# Fitting an antibody to a strand-and-loop surface of an RHS repeat protein

A surface that mixes charged, polar and hydrophobic groups poses a chemical problem: a binder must cover the nonpolar patches while replacing the hydrogen bonds that polar groups lose when water is displaced. The target here was such a surface, formed by β-strands and loops on an RHS repeat protein from Selenomonas, possibly a single domain of it.

Target sequence: MLLSYRYDELGRKISQTDITGRQVNNRFDKSNQLVDICNEFDQSIVSFARDADGAIQKITHANGMWQDIAYDADKNIVSLTVATPDKILAQNTYRYDGNGQRIEKNELTGHNTTL

Starting antibody Fv: VH: QVQLVQSGAEVKKPGSSVKVSCKASGGTFRNYAISWVRQAPGQGLEWMGWIRIIYDKTNYAQKFQGRVIITADESSNTAYMELNSLKSEDTAVYYCAKFLYERGYGGLLLRFYGLDIWGQGTMVTVSS VL: DIVLTQTPLSLPVSLGDQASISCRSSQSIVDTFGNTLFHWYLQKPGQSPKLLIYKVSNRFSGVPDRFSGSGSGTDFTLKISRVEAEDLGVYFCSQIGPGLRITFGAGTKLELK

Modelled complex:
């Protein structure tokens, strides 16, 4: 299946159109980071919330799925949650040593992996 | 409640430009999409374009592409419409109006419908 | 672009009459969520337009229940069950297409006989 793409002067993909004519449009903040993906009616399909450093903190989907991501001061991921409106699908926490190596993963299901 | 208050009437000469302001009060301005719609005397409504405030993104009707500039200033909660190279046919009342919108899950998703709040209109007269 | 054709362009009535205004769209357009972005506005003399009906049949806040909207595909209708003096003015249909591009019908003037 062939897709049609449009790009801005910075080479960023700003839109995508499939063979049926359905269009997806990418929206960027003033720091040129992707913050929203919209349909042809400018209705949000996926939204990205970011911290002051630009790291993604939350992803929200039009179907109600969401993902939360937390970071430590060194920008390692320390928490990841994936959920639907009705239930949490995954909820993981991670720990790191002084060199940034992941040394522990804790899963919501009670399965802990020491690395 | 949400209100849109526009700048006052203007009399302009052909070939000049006009810039109409639209100040919003109430609500959360950065979430708005603002359309500009004009109405020539005795005529119907003509959509000119819109701006999505949060993205500083515009879309213009083809008839006005190249002559209209729509902007917004979040610090003053004000949208602007500038129409250049004025002609006598541009004599009209110019309205700003915001889209009715609704949030989806998590309050982050916006869906836009009709124009629920309109400014009072700004008469622009272009005469030689 | 979408073309909206309103009929009639002028609708003379007596107070208390039922009124019906038709609007035909050149395209059947449904958004990703299954909504038809078709709306009705009333512009009373000397006033800005006001939203009456959105998404075909939803009355906007403060709109009396004598107003009803219906339709699907390309054919839409606004009905007023008993016309009151405050209902006089020009009715515009409108449809929002891709790119949030707005089309208006030419208007129907509801006026006394």
């Amino acid at each position: 299946m062939l897709l049609s793409y449009r790009y801005d002067e910075l080479g960023r993909k700003i839109s995508q159109t499939d063979i049926t004519g359905r269009q997806v449009n990418n929206r960027f903040d003033k720091s040129n980071q992707l913050v929203d993906i919209c349909n042809e009616f400018d209705q949000s399909i996926v939204s990205f919330a970011r911290d002051a450093d630009g790291a993604i903190q939350k992803i929200t989907h039009a179907n109600g799925m969401w993902q939360d991501i937390a970071y430590d001061a060194d920008k390692n991921i320390v928490s990841l949650t994936v959920a639907t409106p009705d239930k949490i699908l995954a909820q993981n926490t991670y720990r790191y040593d002084g060199n940034g190596q992941r040394i522990e993963k804790n899963e919501l299901t009670g399965h802990n992996t020491t690395l | 409640q949400v209100q849109l208050v526009q700048s006052g009437a203007e009399v302009k000469k052909p070939g000049s430009s006009v810039k109409v302001s639209c100040k919003a009060s109430g609500g959360t301005f950065r979430n708005y999409a603002i359309s500009w719609v004009r109405q020539a005397p005795g005529q119907g409504l003509e959509w000119m374009g819109w701006i999505r405030i949060i993205y500083d993104k515009t879309n213009y009707a083809q008839k006005f592409q190249g002559r209209v500039i729509i902007t917004a200033d979040e610090s003053s909660n004000t949208a602007y419409m500038e129409l250049n190279s004025l002609k006598s046919e541009d004599t009209a009342v110019y309205y700003c109006a915001k889209f009715l919108y609704e949030r989806g899950y998590g309050g982050l998703l916006l869906r836009f419908y009709g124009l629920d709040i309109w400014g009072q209109g700004t008469m622009v007269t272009v005469s030689s | 672009d979408i073309v909206l054709t309103q009929t009639p362009l002028s609708l003379p009535v007596s107070l208390g009459d039922q009124a019906s205004i038709s609007c035909r769209s050149s395209q059947s357009i449904v958004d990703t969520f299954g909504n038809t972005l078709f709306h009705w506005y009333l512009q009373k003399p000397g006033q800005s337009p006001k939203l009456l009906i959105y998404k075909v049949s939803n009355r906007f806040s403060g709109v009396p229940d004598r107003f009803s909207g219906s339709g699907s595909g390309t054919d839409f209708t606004l009905k007023i069950s008993r016309v009151e003096a405050e209902d006089l003015g020009v009715y515009f249909c409108s449809q929002i297409g891709p790119g949030l591009r707005i089309t208006f019908g030419a208007g129907t003037k509801l006026e006394l006989k």

All structures and outcomes were computed, by comparing predicted interfaces, and none was measured. The prefixes H: and L: mark the antibody's heavy and light chains, and unprefixed residues belong to the target. Numbering is sequential along each chain. Each trial was compared with the current lead, initially the starting antibody, which had no reliably predicted binding position.

## Trial 1: H:Leu108Tyr

H:Leu108Tyr likely left complex formation unaffected. It replaced an aliphatic side chain in CDR-H3 with a larger, aromatic one, but neither version docked convincingly, so the comparison revealed little about this position. Leucine was retained.

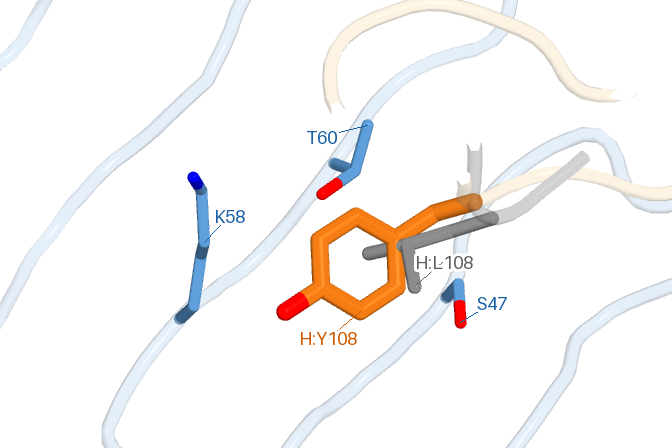
H:Leu108Tyr is shown with Ser47, Lys58 and Thr60, with the old side chain gray, the new one orange and target residues blue. These views use one predicted model apiece and draw its polar contacts as dashes; only those that persist from model to model count as bonds in the text.

## Trial 2: H:Gly106Phe

When H:Gly106Phe was introduced, predicted binding improved. The antibody now took up a defined position, with the new CDR-H3 ring against Lys58, Thr60 and Trp66. Glycine has no side chain, whereas phenylalanine can cover an indole ring and the hydrocarbon stem of a lysine, which probably supplied an anchor. This variant became the current lead.

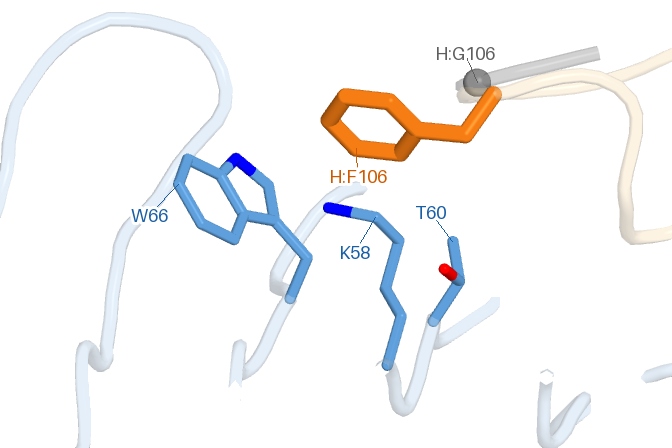
H:Gly106Phe is shown with Lys58, Thr60 and Trp66.

## Trial 3: L:Gly99Arg

Predicted affinity for the L:Gly99Arg variant went down. The glycine, in CDR-L3, had formed a main-chain hydrogen bond with the backbone of Glu40, and with arginine the model could no longer place the antibody reliably. A close approach between backbones may leave little room for a long side chain. The substitution was discarded.

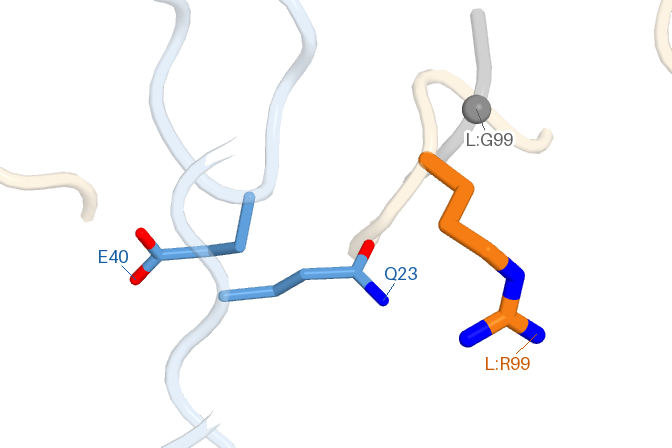
L:Gly99Arg is shown with Gln23 and Glu40.

## Trial 4: L:Asp31Glu

The outcome of L:Asp31Glu was a predicted gain in binding. In CDR-L1, aspartate had touched Phe41 and Gln43 and hydrogen-bonded to the latter, yet the longer glutamate made no consistent contact. New hydrogen bonds appeared in CDR-H3 instead, from H:Arg111 to the Ser44 backbone and from the H:Phe112 backbone to Gln43. The benefit may therefore have come indirectly, through a resettling of the loops. Glutamate was carried forward.

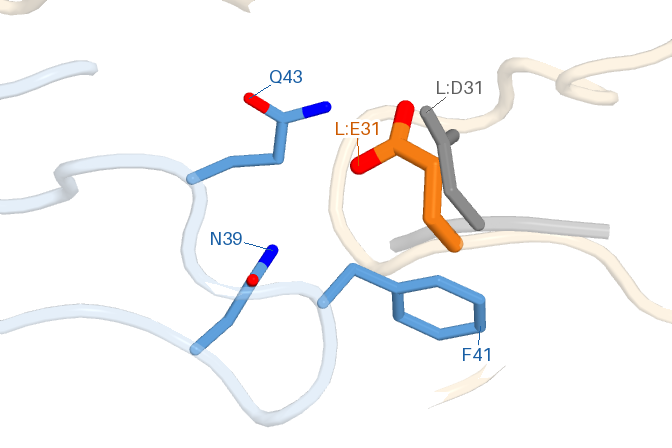
L:Asp31Glu is shown with Asn39, Phe41 and Gln43.

## Trial 5: H:Phe112Arg + L:Gly97Pro + L:Gly99Ser

In predicted binding, the H:Phe112Arg + L:Gly97Pro + L:Gly99Ser variant was severely impaired. Previously, the H:Phe112 backbone had bonded to Gln43, L:Gly97 had grazed Phe41, and L:Gly99 had paired with the Glu40 backbone. No dependable docking remained. Replacing two flexible glycines could have distorted CDR-L3, but the new charge in CDR-H3 could also have been responsible. None was kept.

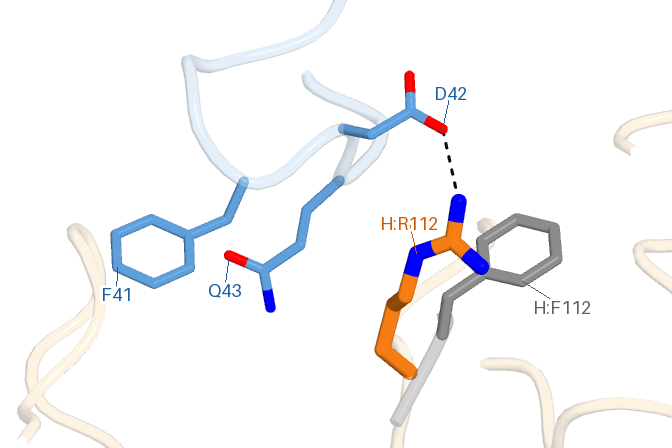
H:Phe112Arg is shown with Phe41, Asp42 and Gln43.

## Trial 6: L:Gly99Arg

L:Gly99Arg, now tested in the lead containing L:Glu31, looked like a step backward in the prediction. The backbone bond to Glu40 survived, but the arginine lay near Arg6, suggesting repulsion between positive charges. In CDR-H2, H:Tyr55 also lost its packing against Asp36, as did H:Asp56 against Lys30. Glycine, preferred in both backgrounds, stayed.

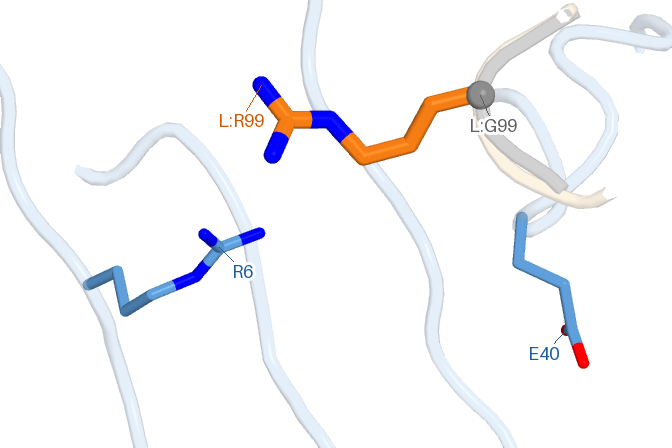
L:Gly99Arg is shown with Arg6 and Glu40.

## Trial 7: H:Leu109Gly + H:Leu110Thr + L:Leu37Phe

H:Leu109Gly + H:Leu110Thr + L:Leu37Phe likely disfavored complex formation strongly, and the binding position became uncertain. H:Leu109 in CDR-H3 had rested against Ser44, Val46, Ser47, Thr60 and His61, with its backbone bonded to Ser47. H:Leu110 had only brushed Gln43 and Ser44, and L:Leu37 had been similarly peripheral at Phe41 and Gln43. Removing the well-packed side chain was the most plausible cause, although it was not tested alone. The lead was unchanged.

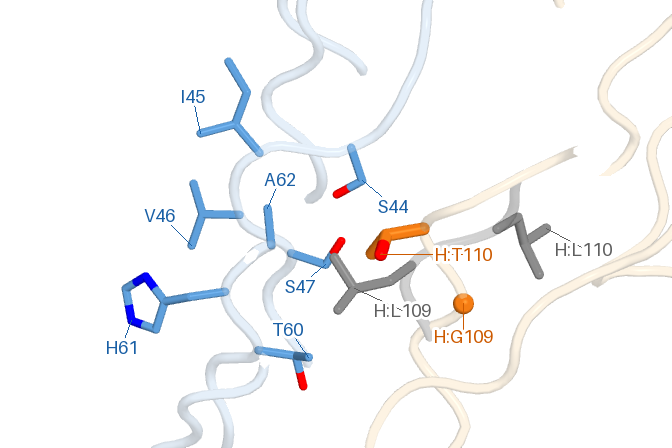
H:Leu109Gly and H:Leu110Thr are shown with the Ser44–Ser47 and Thr60–Ala62 segments.

## Trial 8: H:Leu109Gln + L:Leu37Ala + L:Gly97Tyr

With H:Leu109Gln + L:Leu37Ala + L:Gly97Tyr introduced, predicted binding was greatly weakened. Again no credible docking emerged. Glutamine is roughly the size of leucine, but its amide may have been costly to bury near Val46 and Thr60. Both light-chain residues had made only marginal contacts around Phe41, though their replacements could still have contributed. All three were dropped.

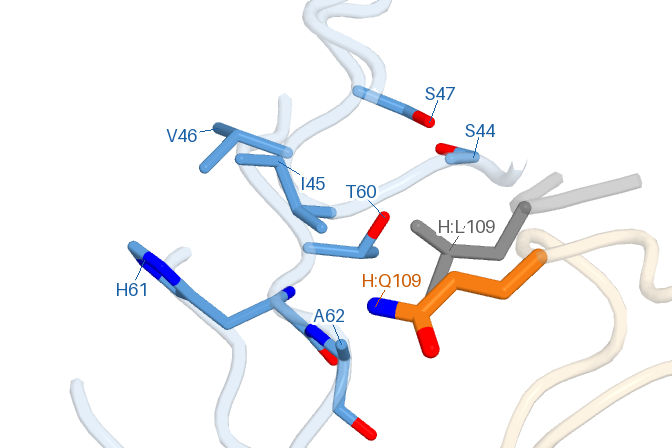
H:Leu109Gln is shown with the Ser44–Ser47 and Thr60–Ala62 segments.

## Trial 9: H:Ile53Pro + H:Arg111Trp

Predicted affinity for the H:Ile53Pro + H:Arg111Trp variant went up. Tryptophan, whose indole can donate a hydrogen bond, preserved arginine's bond to the Ser44 backbone and its packing on Gln43, and also reached Ala62. H:Leu110 gained main-chain hydrogen bonds with Ser44.

In CDR-H2, proline gave up isoleucine's faint contact with Lys30. H:Tyr55 parted from Asp36, H:Asp56 stopped packing on Lys30, and H:Arg52 approached the like-charged Arg27. The gains in CDR-H3 may have outweighed these costs, but neither substitution could be credited alone. Both entered the lead.

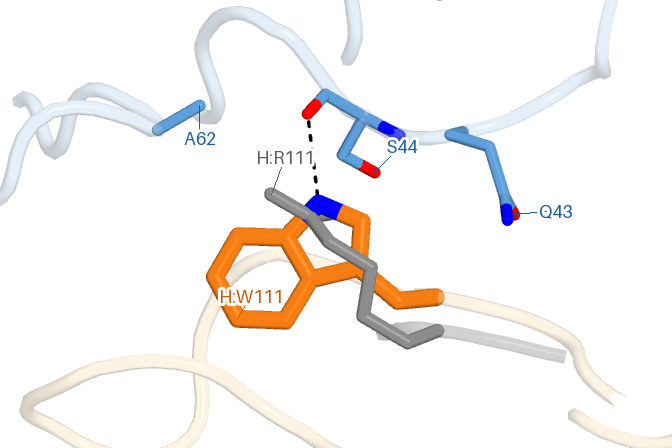
H:Arg111Trp is shown with Gln43, Ser44 and Ala62.

## Trial 10: H:Tyr105Arg + H:Trp111Arg + L:Gly97Trp

The outcome of H:Tyr105Arg + H:Trp111Arg + L:Gly97Trp was a gain in modelled binding. H:Tyr105 had lain against Gly64 and Pro85, whereas arginine packed on Trp66, a suitable partner for a cation, and bonded to Thr60 through its backbone. The restored H:Arg111 kept the Ser44 bond but not tryptophan's packing. L:Trp97 covered Phe41 and Gln43, where glycine had scarcely reached Phe41.

Elsewhere, salt bridges joined H:Arg30 to Asp29 and H:Asp56 to Lys30, and H:Tyr55 regained its bond to Asp36. H:Arg52 left both Arg27 and its salt bridge with Asp42, and H:Phe106 left Thr60. The set was adopted, with individual contributions unresolved.

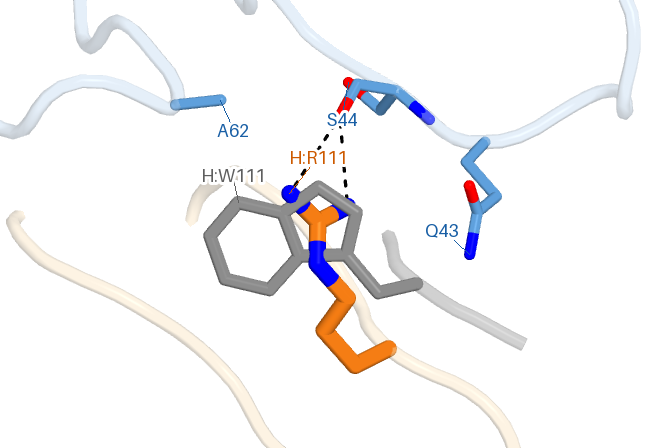
H:Trp111Arg is shown with Gln43, Ser44 and Ala62.

## Trial 11: H:Tyr55Trp + L:Thr32Leu + L:Phe33Gly

The H:Tyr55Trp + L:Thr32Leu + L:Phe33Gly variant was heavily impaired in predicted binding and had no well-defined position. H:Tyr55 had packed against Arg27, Val35 and Asp36 while hydrogen-bonding to Asp36. In CDR-L1, L:Thr32 had bonded to Gln43, and L:Phe33 had covered Gln43 and Ala62. The substitutions removed two hydroxyls and a packing ring, any of which might have mattered. None was retained.

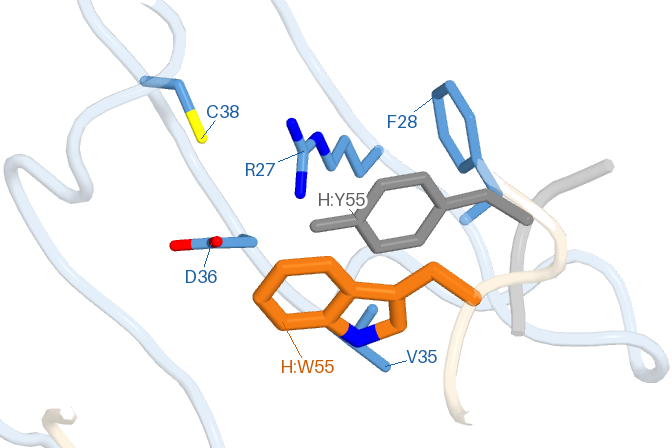
H:Tyr55Trp is shown with Arg27, Phe28, Val35, Asp36 and Cys38.

## Trial 12: H:Asn59Arg + H:Leu108Ile

H:Asn59Arg + H:Leu108Ile looked like a large step backward in the model, which no longer settled on a docking. H:Leu108 had fitted against Ser47, Phe48, Ala49, Lys58 and Thr60. Isoleucine is similarly hydrophobic but branches nearer the backbone, perhaps spoiling that fit. Alternatively, arginine may have crowded CDR-H2 where asparagine had only skimmed Asp42. The pair was rejected.

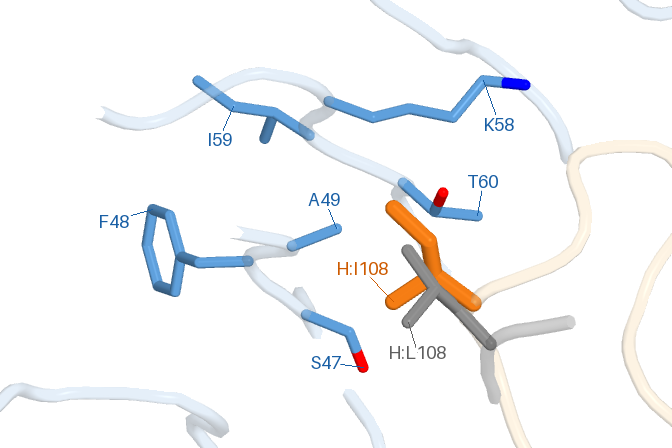
H:Leu108Ile is shown with the Ser47–Ala49 and Lys58–Thr60 segments.

## Trial 13: H:Arg111Tyr

H:Arg111Tyr likely disfavored complex formation to a large degree, leaving no trustworthy model of the complex. Aromatic bulk alone was an unlikely explanation, since tryptophan had been accommodated in an earlier lead. Arginine and tryptophan had both bonded to the Ser44 backbone, and tyrosine's hydroxyl may have been poorly placed to do so. Arginine remained.

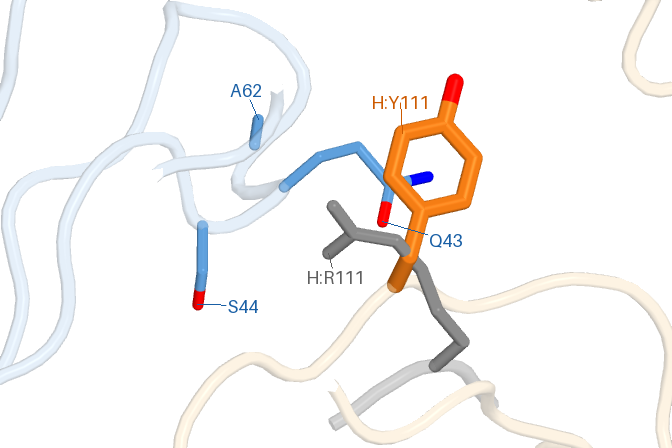
H:Arg111Tyr is shown with Gln43, Ser44 and Ala62.

## Trial 14: L:Glu31His

Introducing L:Glu31His sharply weakened predicted binding. In the current lead, glutamate had come to hydrogen-bond with Gln43, whereas histidine made no lasting contact. The salt bridges from H:Arg30 to Asp29 and H:Asp56 to Lys30 vanished, along with packing of the framework residue H:Glu74 on Lys30. H:Arg52 paired with Asp42 and H:Leu110 bonded to Ser44, apparently without compensating. These distant changes suggested that the acidic residue helped orient the whole antibody, and glutamate was kept.

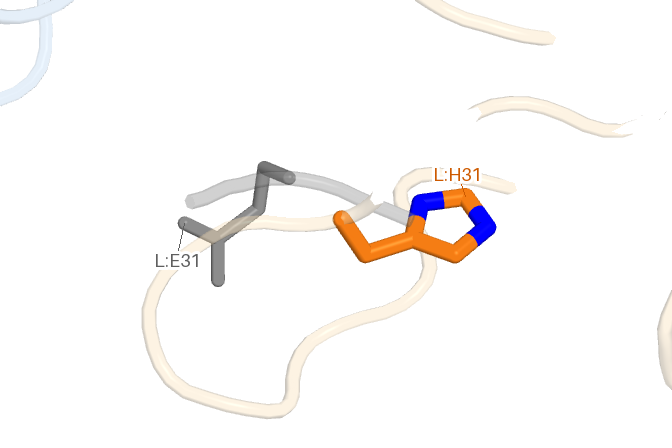
L:Glu31His is shown with the old binder laid onto the new pose, with no target residue close enough to be drawn.

## Trial 15: H:Leu109Met

Predicted affinity for the H:Leu109Met variant stayed about the same. Methionine retained the packing on Ser44, Ile45, Val46, Thr60 and His61 and the backbone bond to Ser47, while trading packing on Ser47 for Ala62. A flexible hydrophobic side chain thus seemed an adequate replacement. However, H:Asp56 lost its salt bridge to Lys30, H:Arg105 its bond to Thr60, and H:Leu108 its contact with Lys58. Leucine stayed.

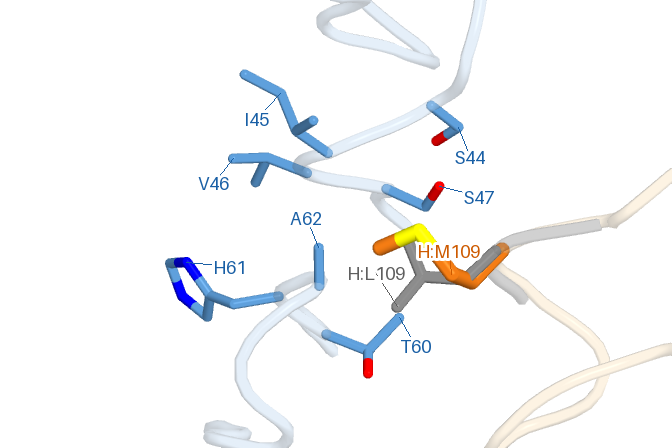
H:Leu109Met is shown with the Ser44–Ser47 and Thr60–Ala62 segments.

## The final design

The best design came from trial 10 and differed from the start by H:Ile53Pro + H:Tyr105Arg + H:Gly106Phe + L:Asp31Glu + L:Gly97Trp. Its predicted binding was far better than the starting antibody's, although the interface was modelled with only moderate confidence.

Final sequence: VH: QVQLVQSGAEVKKPGSSVKVSCKASGGTFRNYAISWVRQAPGQGLEWMGWIRPIYDKTNYAQKFQGRVIITADESSNTAYMELNSLKSEDTAVYYCAKFLYERGRFGLLLRFYGLDIWGQGTMVTVSS VL: DIVLTQTPLSLPVSLGDQASISCRSSQSIVETFGNTLFHWYLQKPGQSPKLLIYKVSNRFSGVPDRFSGSGSGTDFTLKISRVEAEDLGVYFCSQIWPGLRITFGAGTKLELK

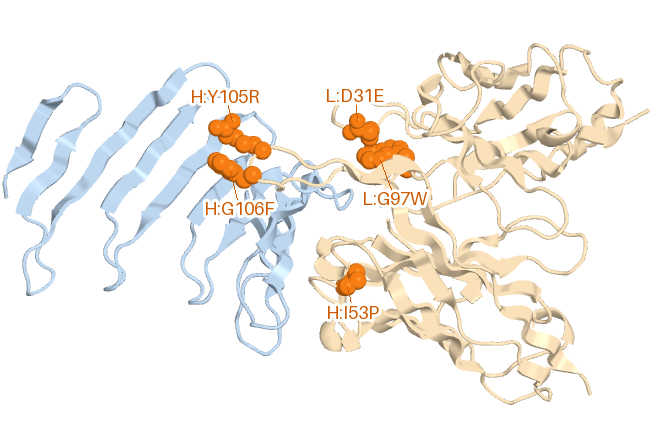
The final complex is shown with the target pale blue, the binder pale orange and side chains that differ from the start as orange spheres.

## What the target asks of a binder

The predictions favored a hydrophobic CDR-H3 laid across the strands: an aromatic ring at H:106 against Lys58 and Trp66, leucine at H:108 near Phe48, and leucine or methionine at H:109 near Val46. At H:111, they favored a donor able to reach the Ser44 backbone, as arginine and tryptophan did.

Around Phe41 and Gln43, the preferred light chain offered glutamate at L:31, a hydroxyl at L:32, aromatic rings at L:33 and L:97, and glycine at L:99, whose backbone finally paired with that of Phe41. H:Arg105 lay on Trp66, H:Tyr55 bonded to Asp36, and complementary charges met Asp29 (H:Arg30) and Lys30 (H:Asp56 and H:Glu74). Several of these assignments rested only on modelled contacts or combined substitutions.

The predictions most clearly disfavored arginine at L:99, tyrosine at H:111 and histidine at L:31. With less certainty, they argued against glycine or glutamine at H:109, isoleucine at H:108, and removing the hydroxyl groups that met Asp36 and Gln43.